Editing a minibinder against an Azospirillum Y-family DNA polymerase

The target is a Y-family DNA polymerase from Azospirillum, possibly a single domain of it.

Target sequence: MVEREAERTARRILSLWLPRLPTDAHSRRHPERRDHPLAAILTERGRLGVAAVNRAAAAAGVHPGMSLADARAIEPTLAVFDAEAESDARLLERIAGWCTRYTPWTAPDGPDGVALDITGCAHLFGGEEAMAADLSARLTAAGFESRISVADTPAAAWALARFGKCGREAPTLTLPRWAGGGIWPSPAQRGRGGPAKREGGGNRADALLSPLPVPALRLPAATVN

Starting binder: GISEKEKEELHRDVLELDSPETLEKIFKRVKKLAKKEDNPENRKTLKKVEKEVEKAQKNPEAVSPEEIRYLKLLLLAILADILFGGVVN

Modelled complex:
């Protein structure tokens, strides 16, 4: 028999994105740098470039993709460190393991995200919004910026966490412009959360989103509860 | 103390918890590990679980699958903090 994912009604995936993971990780080890403009630097073909920035560096106008020389011209006091992709990946794996406090089914999702299958788990936390708020609050207390979205598939949740906010951080996923305004049925039928986020006309969301790879589950074989 | 391998085995055992018959053994293993940590939130959660384990022992036939899932998540909250909390707390 074919196991059909579409036959599981009420499937709910939470996508956690840590947009500043490399600089947040560094700031935890070097708290004196937390509020100072800070950038992770990567050498690529003999040239030093900005790979990641914290909020203070971004506010100063420093962005990923700049050369270090250009970044220093914009912000002369910029603190820098060598990017540590392996250490960050191990940290992300540990964050994914820590997320099992919410659901047994977690996995890293790319270099800076975690996917959680929260199907049937959210009511134990007072709903999807309450679960997301608890997760966000704990990550903030630990020094990590995060964005969280919930959807019926891993790909949709991932895309919403990254591209569901246009401009500053605004748009709710109320879906007033979608012809498919029912993309987000009332969460009350699924665990009493309202929409977790606003729909932005964001970033080509409805016309340009392509299917995103679903990460392989790396959880133990206990997939049913 | 308990090795990293043994901690990982306990985490897997909690993830696979599905019956009241193994609940007390798993709880005792988590409690032993949690006593080595000084974490007030985990102590509070541990007291909740202990109360529910005692109820389950007195009336095992009344323990529902939903209650087992609830206790599993409480144990995971403690254990995830112990195993991974240094990178989040």
């Amino acid at each position: 028999m074919v196991e059909r994912e579409a036959e599981r009604t009420a499937r709910r995936i939470l996508s956690l994105w840590l947009p500043r993971l490399p600089t947040d990780a560094h700031s935890r080890r070097h708290p004196e740098r937390r509020d100072h403009p800070l950038a992770a630097i990567l050498t690529e073909r003999g040239r030093l470039g900005v790979a990641a920035v914290n909020r203070a560096a971004a506010a100063a106008g420093v962005h990923p993709g700049m050369s270090l020389a250009d970044a220093r011209a914009i912000e002369p006091t910029l603190a820098v460190f060598d990017a540590e992709a392996e250490s960050d990946a191990r940290l992300l794996e540990r964050i994914a393991g820590w997320c099992t406090r919410y659901t047994p089914w977690t996995a890293p999702d790319g270099p800076d995200g975690v996917a959680l299958d929260i199907t049937g788990c959210a009511h134990l936390f007072g709903g999807e919004e309450a679960m997301a708020a608890d997760l966000s609050a704990r990550l903030t207390a630990a020094g990590f910026e995060s964005r969280i979205s919930v959807a019926d598939t891993p790909a949709a949740a991932w895309a919403l966490a990254r591209f569901g906010k246009c401009g500053r951080e605004a748009p709710t996923l109320t879906l007033p412009r979608w012809a498919g305004g029912g993309i987000w049925p009332s969460p009350a039928q699924r665990g009493r959360g309202g929409p977790a986020k606003r729909e932005g006309g964001g970033n080509r969301a409805d016309a340009l989103l392509s299917p995103l790879p679903v990460p392989a589950l790396r959880l133990p074989a206990a997939t049913v509860n | 103390g308990i090795s990293e391998k043994e901690k990982e085995e306990l985490h897997r055992d909690v993830l696979e918890l599905d019956s009241p018959e193994t609940l007390e053994k798993i709880f005792k293993r988590v409690k032993k590990l949690a006593k080595k940590e000084d974490n007030p939130e985990n102590r509070k959660t541990l007291k909740k679980v202990e109360k529910e384990v005692e109820k389950a022992q007195k009336n095992p036939e009344a323990v529902s699958p939903e209650e087992i899932r609830y206790l599993k998540l409480l144990l995971l909250a403690i254990l995830a903090d112990i195993l991974f909390g240094g990178v989040v707390n």

All structures and binding outcomes here are computed predictions, not measurements.

The first mutant changes binder leucine 73 to phenylalanine, aspartate 81 to asparagine and glycine 85 to asparagine. It is predicted to be neutral, so the starting design remains the parent, the design that receives the next edits. Leu73 rests against target Thr103 and Leu124; in a shifted pose, the larger ring also reaches target Tyr102, Pro104, Cys121 and Phe125. Asn81 hydrogen-bonds to target Arg101, yet the added contacts bring no net gain.

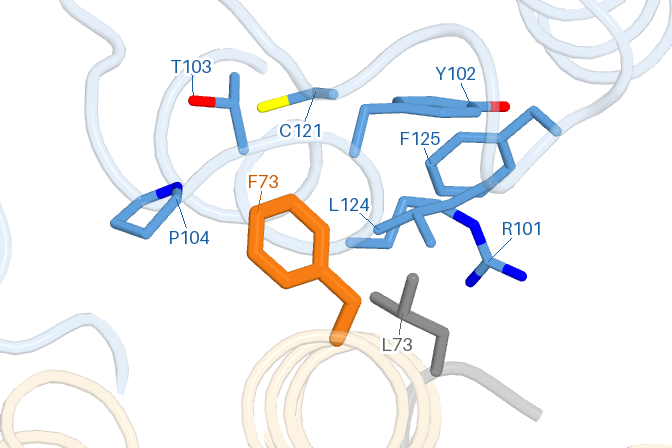
Leucine 73 to phenylalanine, with the old side chain gray, the new one orange, and target residues including Pro104, Leu124 and Phe125 blue. The close-ups each come from a single predicted structure, whose polar contacts are dashed; the discussion ignores those that don't recur across predictions.

Changing arginine 69 to phenylalanine, alanine 77 to lysine and phenylalanine 84 to proline also comes out level in the prediction. Phe69 finds target Pro104, Trp105 and Cys121, and Lys77 meets target Phe125. However, Pro84 gives up the old ring's packing against target Arg94, Gly97 and Trp98, and proline tends to disrupt helices. Gains and losses may cancel, and the parent stays.

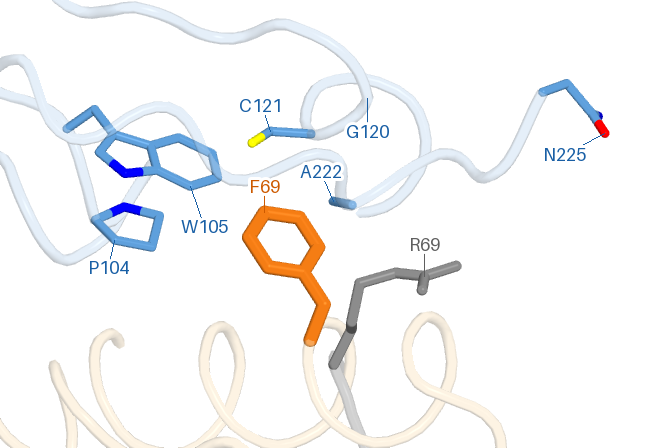
Arginine 69 to phenylalanine, with target Pro104, Trp105 and Cys121.

Lysine 72 to asparagine is predicted to be strongly deleterious. The lysine only grazes target Pro104, and the mutant cannot be placed reliably, so contacts do not explain the loss. Asparagine suits helices less well and might unsettle the binder's fourth helix, which supplies most of the interface.

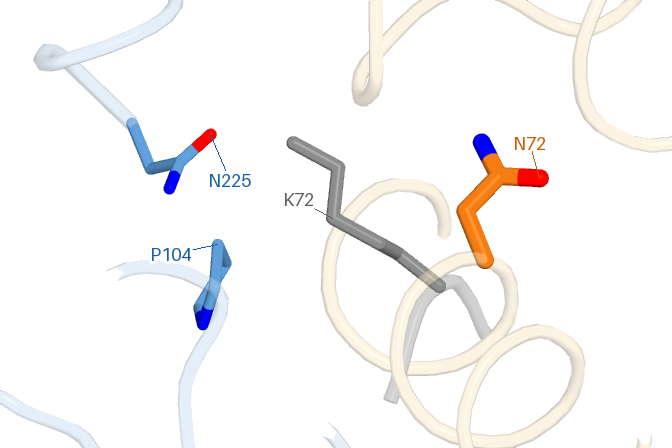
Lysine 72 to asparagine, overlaid on the parent's pose near target Pro104.

With glycine 1 to serine and arginine 69 to phenylalanine, the mutant comes out ahead in the prediction and becomes the parent. Arg69 has no lasting partner on the target, whereas Phe69, as the pose adjusts, lies against target Pro104, Trp105 and Cys121. An aromatic ring suits this largely nonpolar patch. Position 1 makes no steady contact either way, so Phe69 is the likelier contributor, although neither edit is tested alone.

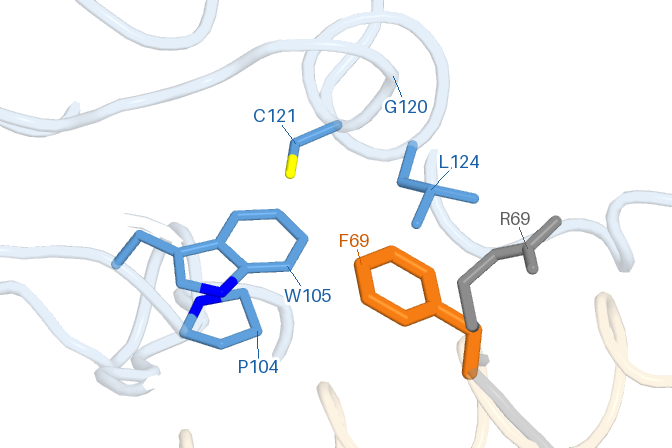
Arginine 69 to phenylalanine beside target Pro104, Trp105 and Cys121, with the old binder overlaid on the new pose.

Alanine 80 to isoleucine, paired with aspartate 81 to serine, is predicted to weaken binding greatly. In the parent, Ala80 fits against target Trp98 and Arg101, and Asp81 brushes the same arginine. The mutant has no dependable placement. A branched isoleucine may be too bulky for the alanine's space, but the serine could share the blame.

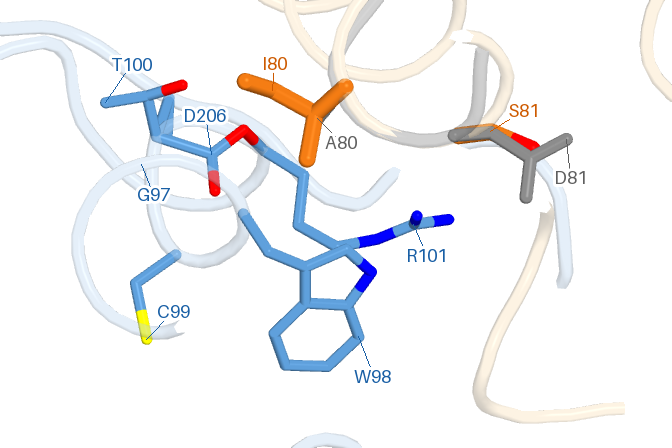
Alanine 80 to isoleucine and aspartate 81 to serine on the parent's pose, with target Trp98 and Arg101.

A mutant with glutamate 41 to leucine and leucine 83 to aspartate falls far behind in the prediction, and its position on the target is uncertain. Glu41, on the third helix, has no steady target contact in this parent, while Leu83 makes a backbone hydrogen bond to target Arg94. Exchanging charged and oily side chains might disturb the binder's own fold, but the cause is unresolved.

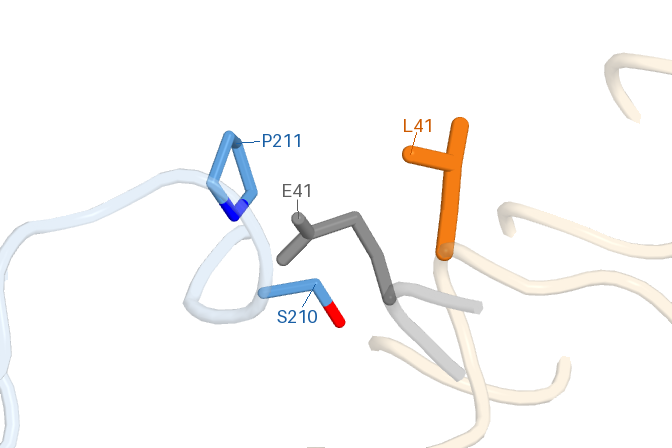
Glutamate 41 to leucine on the parent's pose, with target Ser210 and Pro211.

Together, leucine 15 to methionine, asparagine 42 to glutamine and leucine 74 to arginine are predicted to be highly deleterious. On the first helix, Met15 keeps the leucine's contact with target Pro104 and adds target Thr100. Positions 42 and 74 make no steady target contact before or after. The binder shifts, however, losing Ala80's packing on target Trp98 and Leu83's backbone bond to target Arg94, so the harm may be indirect.

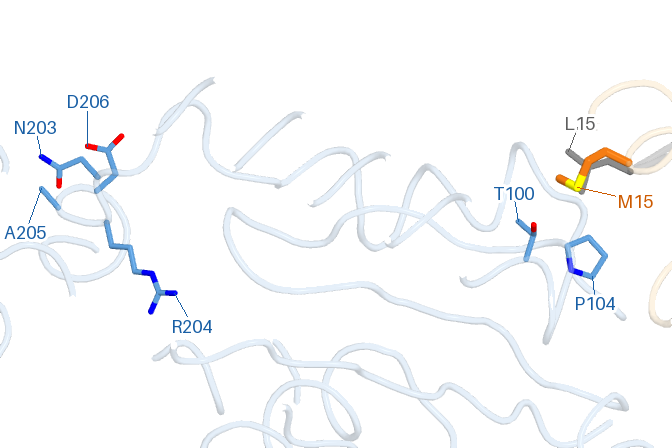
Leucine 15 to methionine, with target Thr100 and Pro104.

Alanine 77 to lysine, on its own, is predicted to strengthen binding greatly and is carried forward. Where alanine hardly reaches target Arg101, lysine lies along it and against target Phe125. The pose moves, bringing binder Leu73 to target Cys121, binder Leu74 to target Leu124, and binder Asp81 into a hydrogen bond with target Trp98, while Leu83's backbone bond disappears. Lysine's long hydrocarbon stem and the new fit seem to outweigh having like charges close together. In hindsight, Pro84 may have masked this benefit earlier.

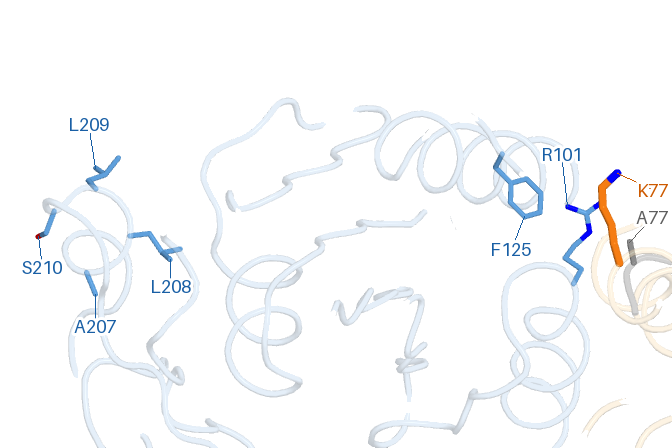
Alanine 77 to lysine, with target Arg101 and Phe125.

Lysine 72 to phenylalanine comes out far behind the new parent in the prediction. The ring packs against target Pro104, which the lysine only skims, but the binder moves: Phe69 loses that proline, and Val87 loses target Leu91 and Ile95. A local gain apparently costs more useful packing elsewhere.

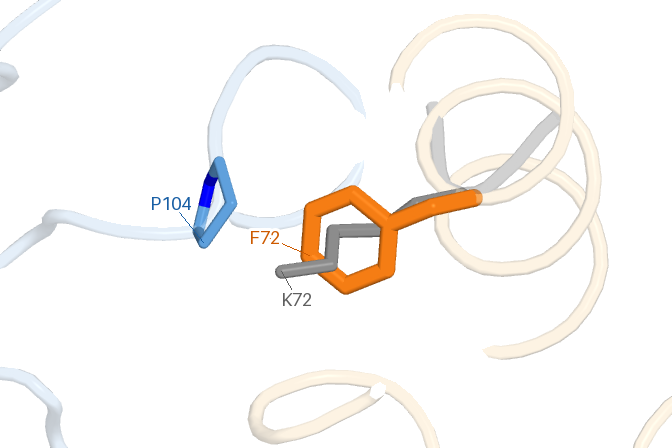
Lysine 72 to phenylalanine beside target Pro104, with the old binder overlaid on the new pose.

For aspartate 81 to glutamate, the prediction is neutral, and aspartate stays. Both acids hydrogen-bond to target Trp98 and form a salt bridge with target Arg101, suggesting that either length serves. Elsewhere, binder Glu41 gains a salt bridge to that arginine, while binder Val87 loses target Leu91 and Ile95.

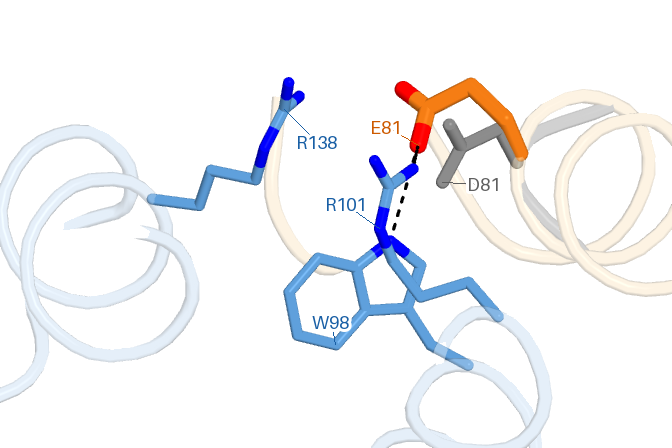
Aspartate 81 to glutamate, overlaid in the new pose, with target Trp98, Arg101 and Arg138.

Combining histidine 11 to tyrosine, leucine 76 to tryptophan and asparagine 89 to tryptophan is predicted to weaken binding severely. In the parent, His11 hydrogen-bonds to target Thr100, Leu76 sits against target Thr100 and Pro104, and Asn89 has no regular partner. No trustworthy arrangement emerges for the mutant. Larger rings could crowd the threonine, though no single edit can be blamed.

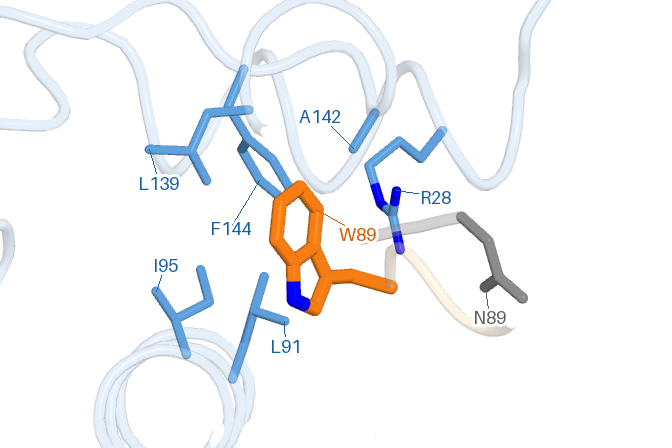
Asparagine 89 to tryptophan on the parent's pose, with target Arg28, Ile95 and Phe144.

Leucine 73 to lysine with valine 88 to phenylalanine is predicted to be deleterious. Lys73 keeps target Cys121 and Leu124 and hydrogen-bonds to the backbone of target Gly120, but loses target Pro104. Phe88 retains the valine's contacts with target Trp98 and Ala142, adding target Phe144 and a backbone bond to target Arg28. The cost of putting a charge in a nonpolar patch may exceed these gains.

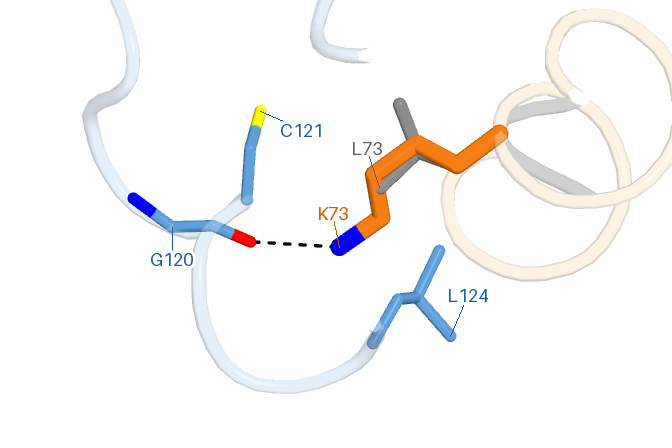
Leucine 73 to lysine, overlaid in the new pose, with target Gly120, Cys121 and Leu124.

The combination of asparagine 39 to aspartate, leucine 83 to valine and glycine 86 to aspartate is predicted to be beneficial, and all three edits enter the parent. Gly86 only brushes target Arg28, whereas Asp86 forms a salt bridge with target Arg94. Val83 restores the backbone bond to Arg94, and binder Glu8 gains a salt bridge to it too. Loop position 39 remains without a steady contact. Better pairing of this positive target residue plausibly explains the gain, though the credit belongs to the set.

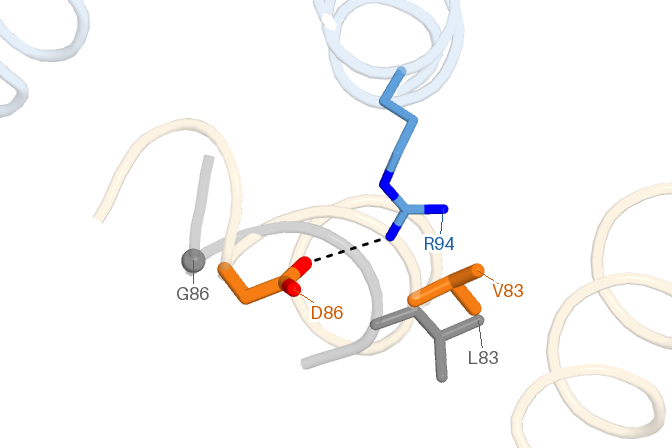
Glycine 86 to aspartate and leucine 83 to valine, with target Arg94.

Changing leucine 76 to methionine, aspartate 81 to lysine and phenylalanine 84 to lysine leaves the mutant far behind in the prediction, with no reliable placement. The parent's contacts suggest why. Lys81 would put a positive charge where an acid pairs with target Arg101, and Lys84 would put another where a ring covers target Arg94, Gly97 and Trp98. The methionine's part is unknown.

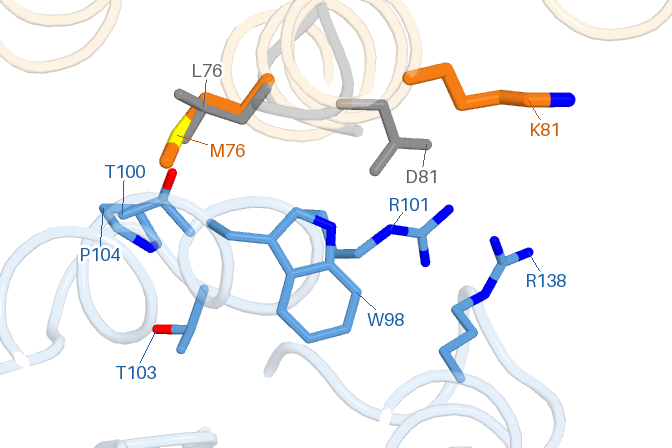
Leucine 76 to methionine and aspartate 81 to lysine on the parent's pose, with target Trp98, Thr100, Arg101 and Pro104.

Proline 65 to glutamate leaves predicted binding essentially unchanged and is not kept. Neither residue engages the target steadily from this spot on the fourth helix, which fits the lack of effect.

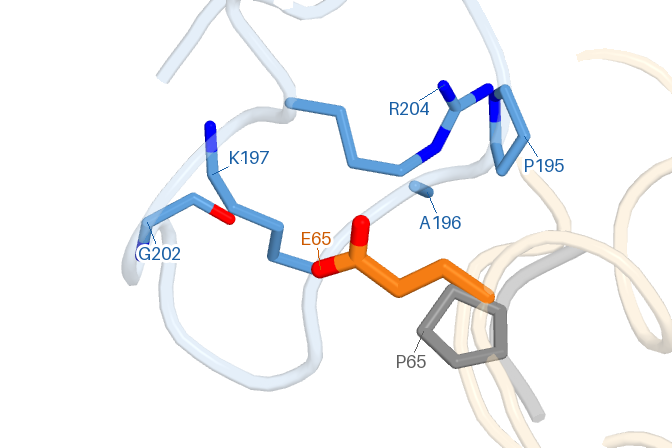
Proline 65 to glutamate, overlaid in the new pose, with target Lys197 and Arg204.

Phenylalanine 84 to tyrosine is predicted to be neutral, so phenylalanine stays. Both rings lie against target Arg94, Gly97 and Trp98. The aromatic surface seems to be what matters, with little added by the hydroxyl.

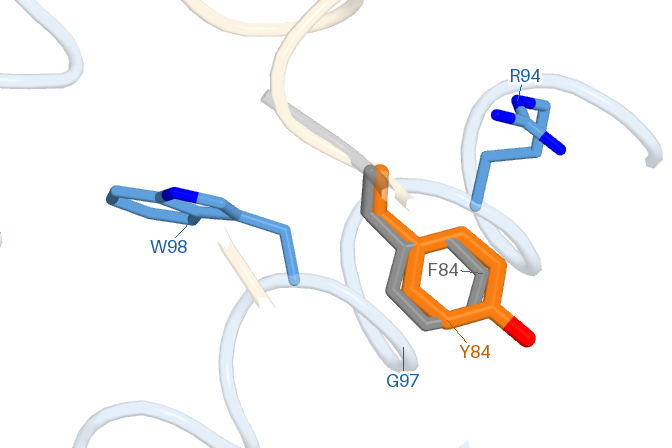
Phenylalanine 84 to tyrosine, with target Arg94, Gly97 and Trp98.

Valine 88 to threonine comes out about even in the prediction and is not adopted. Similar in shape but more polar, threonine keeps target Trp98 and loses target Ala142, while binder Val87 loses target Leu91. These contacts appear dispensable here.

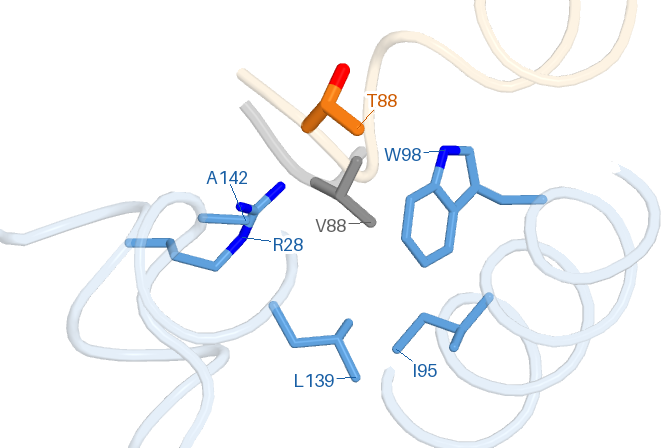
Valine 88 to threonine, with target Trp98 and Ala142.

The best design overall comes out far ahead of the start in the prediction. It carries glycine 1 to serine, asparagine 39 to aspartate, arginine 69 to phenylalanine, alanine 77 to lysine, leucine 83 to valine and glycine 86 to aspartate.

Final binder: SISEKEKEELHRDVLELDSPETLEKIFKRVKKLAKKEDDPENRKTLKKVEKEVEKAQKNPEAVSPEEIFYLKLLLLKILADIVFGDVVN

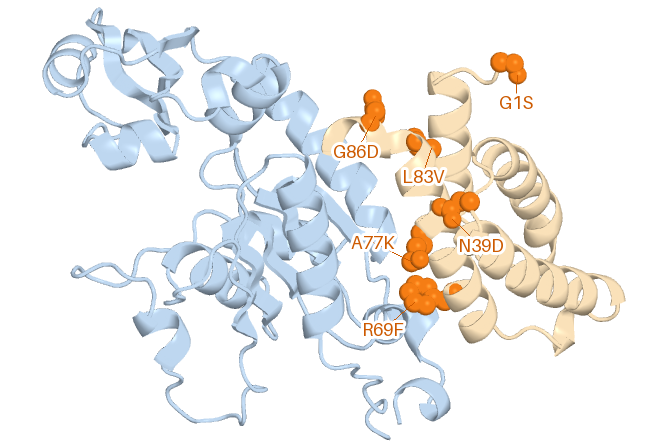
The final complex, with the target pale blue, the binder pale orange and side chains that differ from the start as orange spheres.

The predictions favor a binder whose fourth helix covers the target's nonpolar patch at Pro104, Trp105, Cys121 and Leu124, using an aromatic ring at 69 and a hydrophobic residue at 73, supported by binder Tyr70 and Leu74. Lysine at 77, reaching target Phe125, is the clearest single gain. Around target Trp98 and Arg101, the favored designs have a small residue at binder position 80, an acid at 81 (though asparagine is tolerated in one combination) and an aromatic ring at 84. Acids at binder positions 8 and 86 complement target Arg94, alongside binder Val83 and Val87, while binder His11, Leu15 and Leu76 cover target Thr100 and Pro104.

The predictions argue against replacing binder Lys72 with asparagine or phenylalanine. Less certainly, because the edits come in groups, they disfavor bulk at 76 or 80, positive charge at 73, 74, 81 or 84, and aspartate at 83. Extra contacts alone are a poor guide, since several mutants add them without any predicted benefit.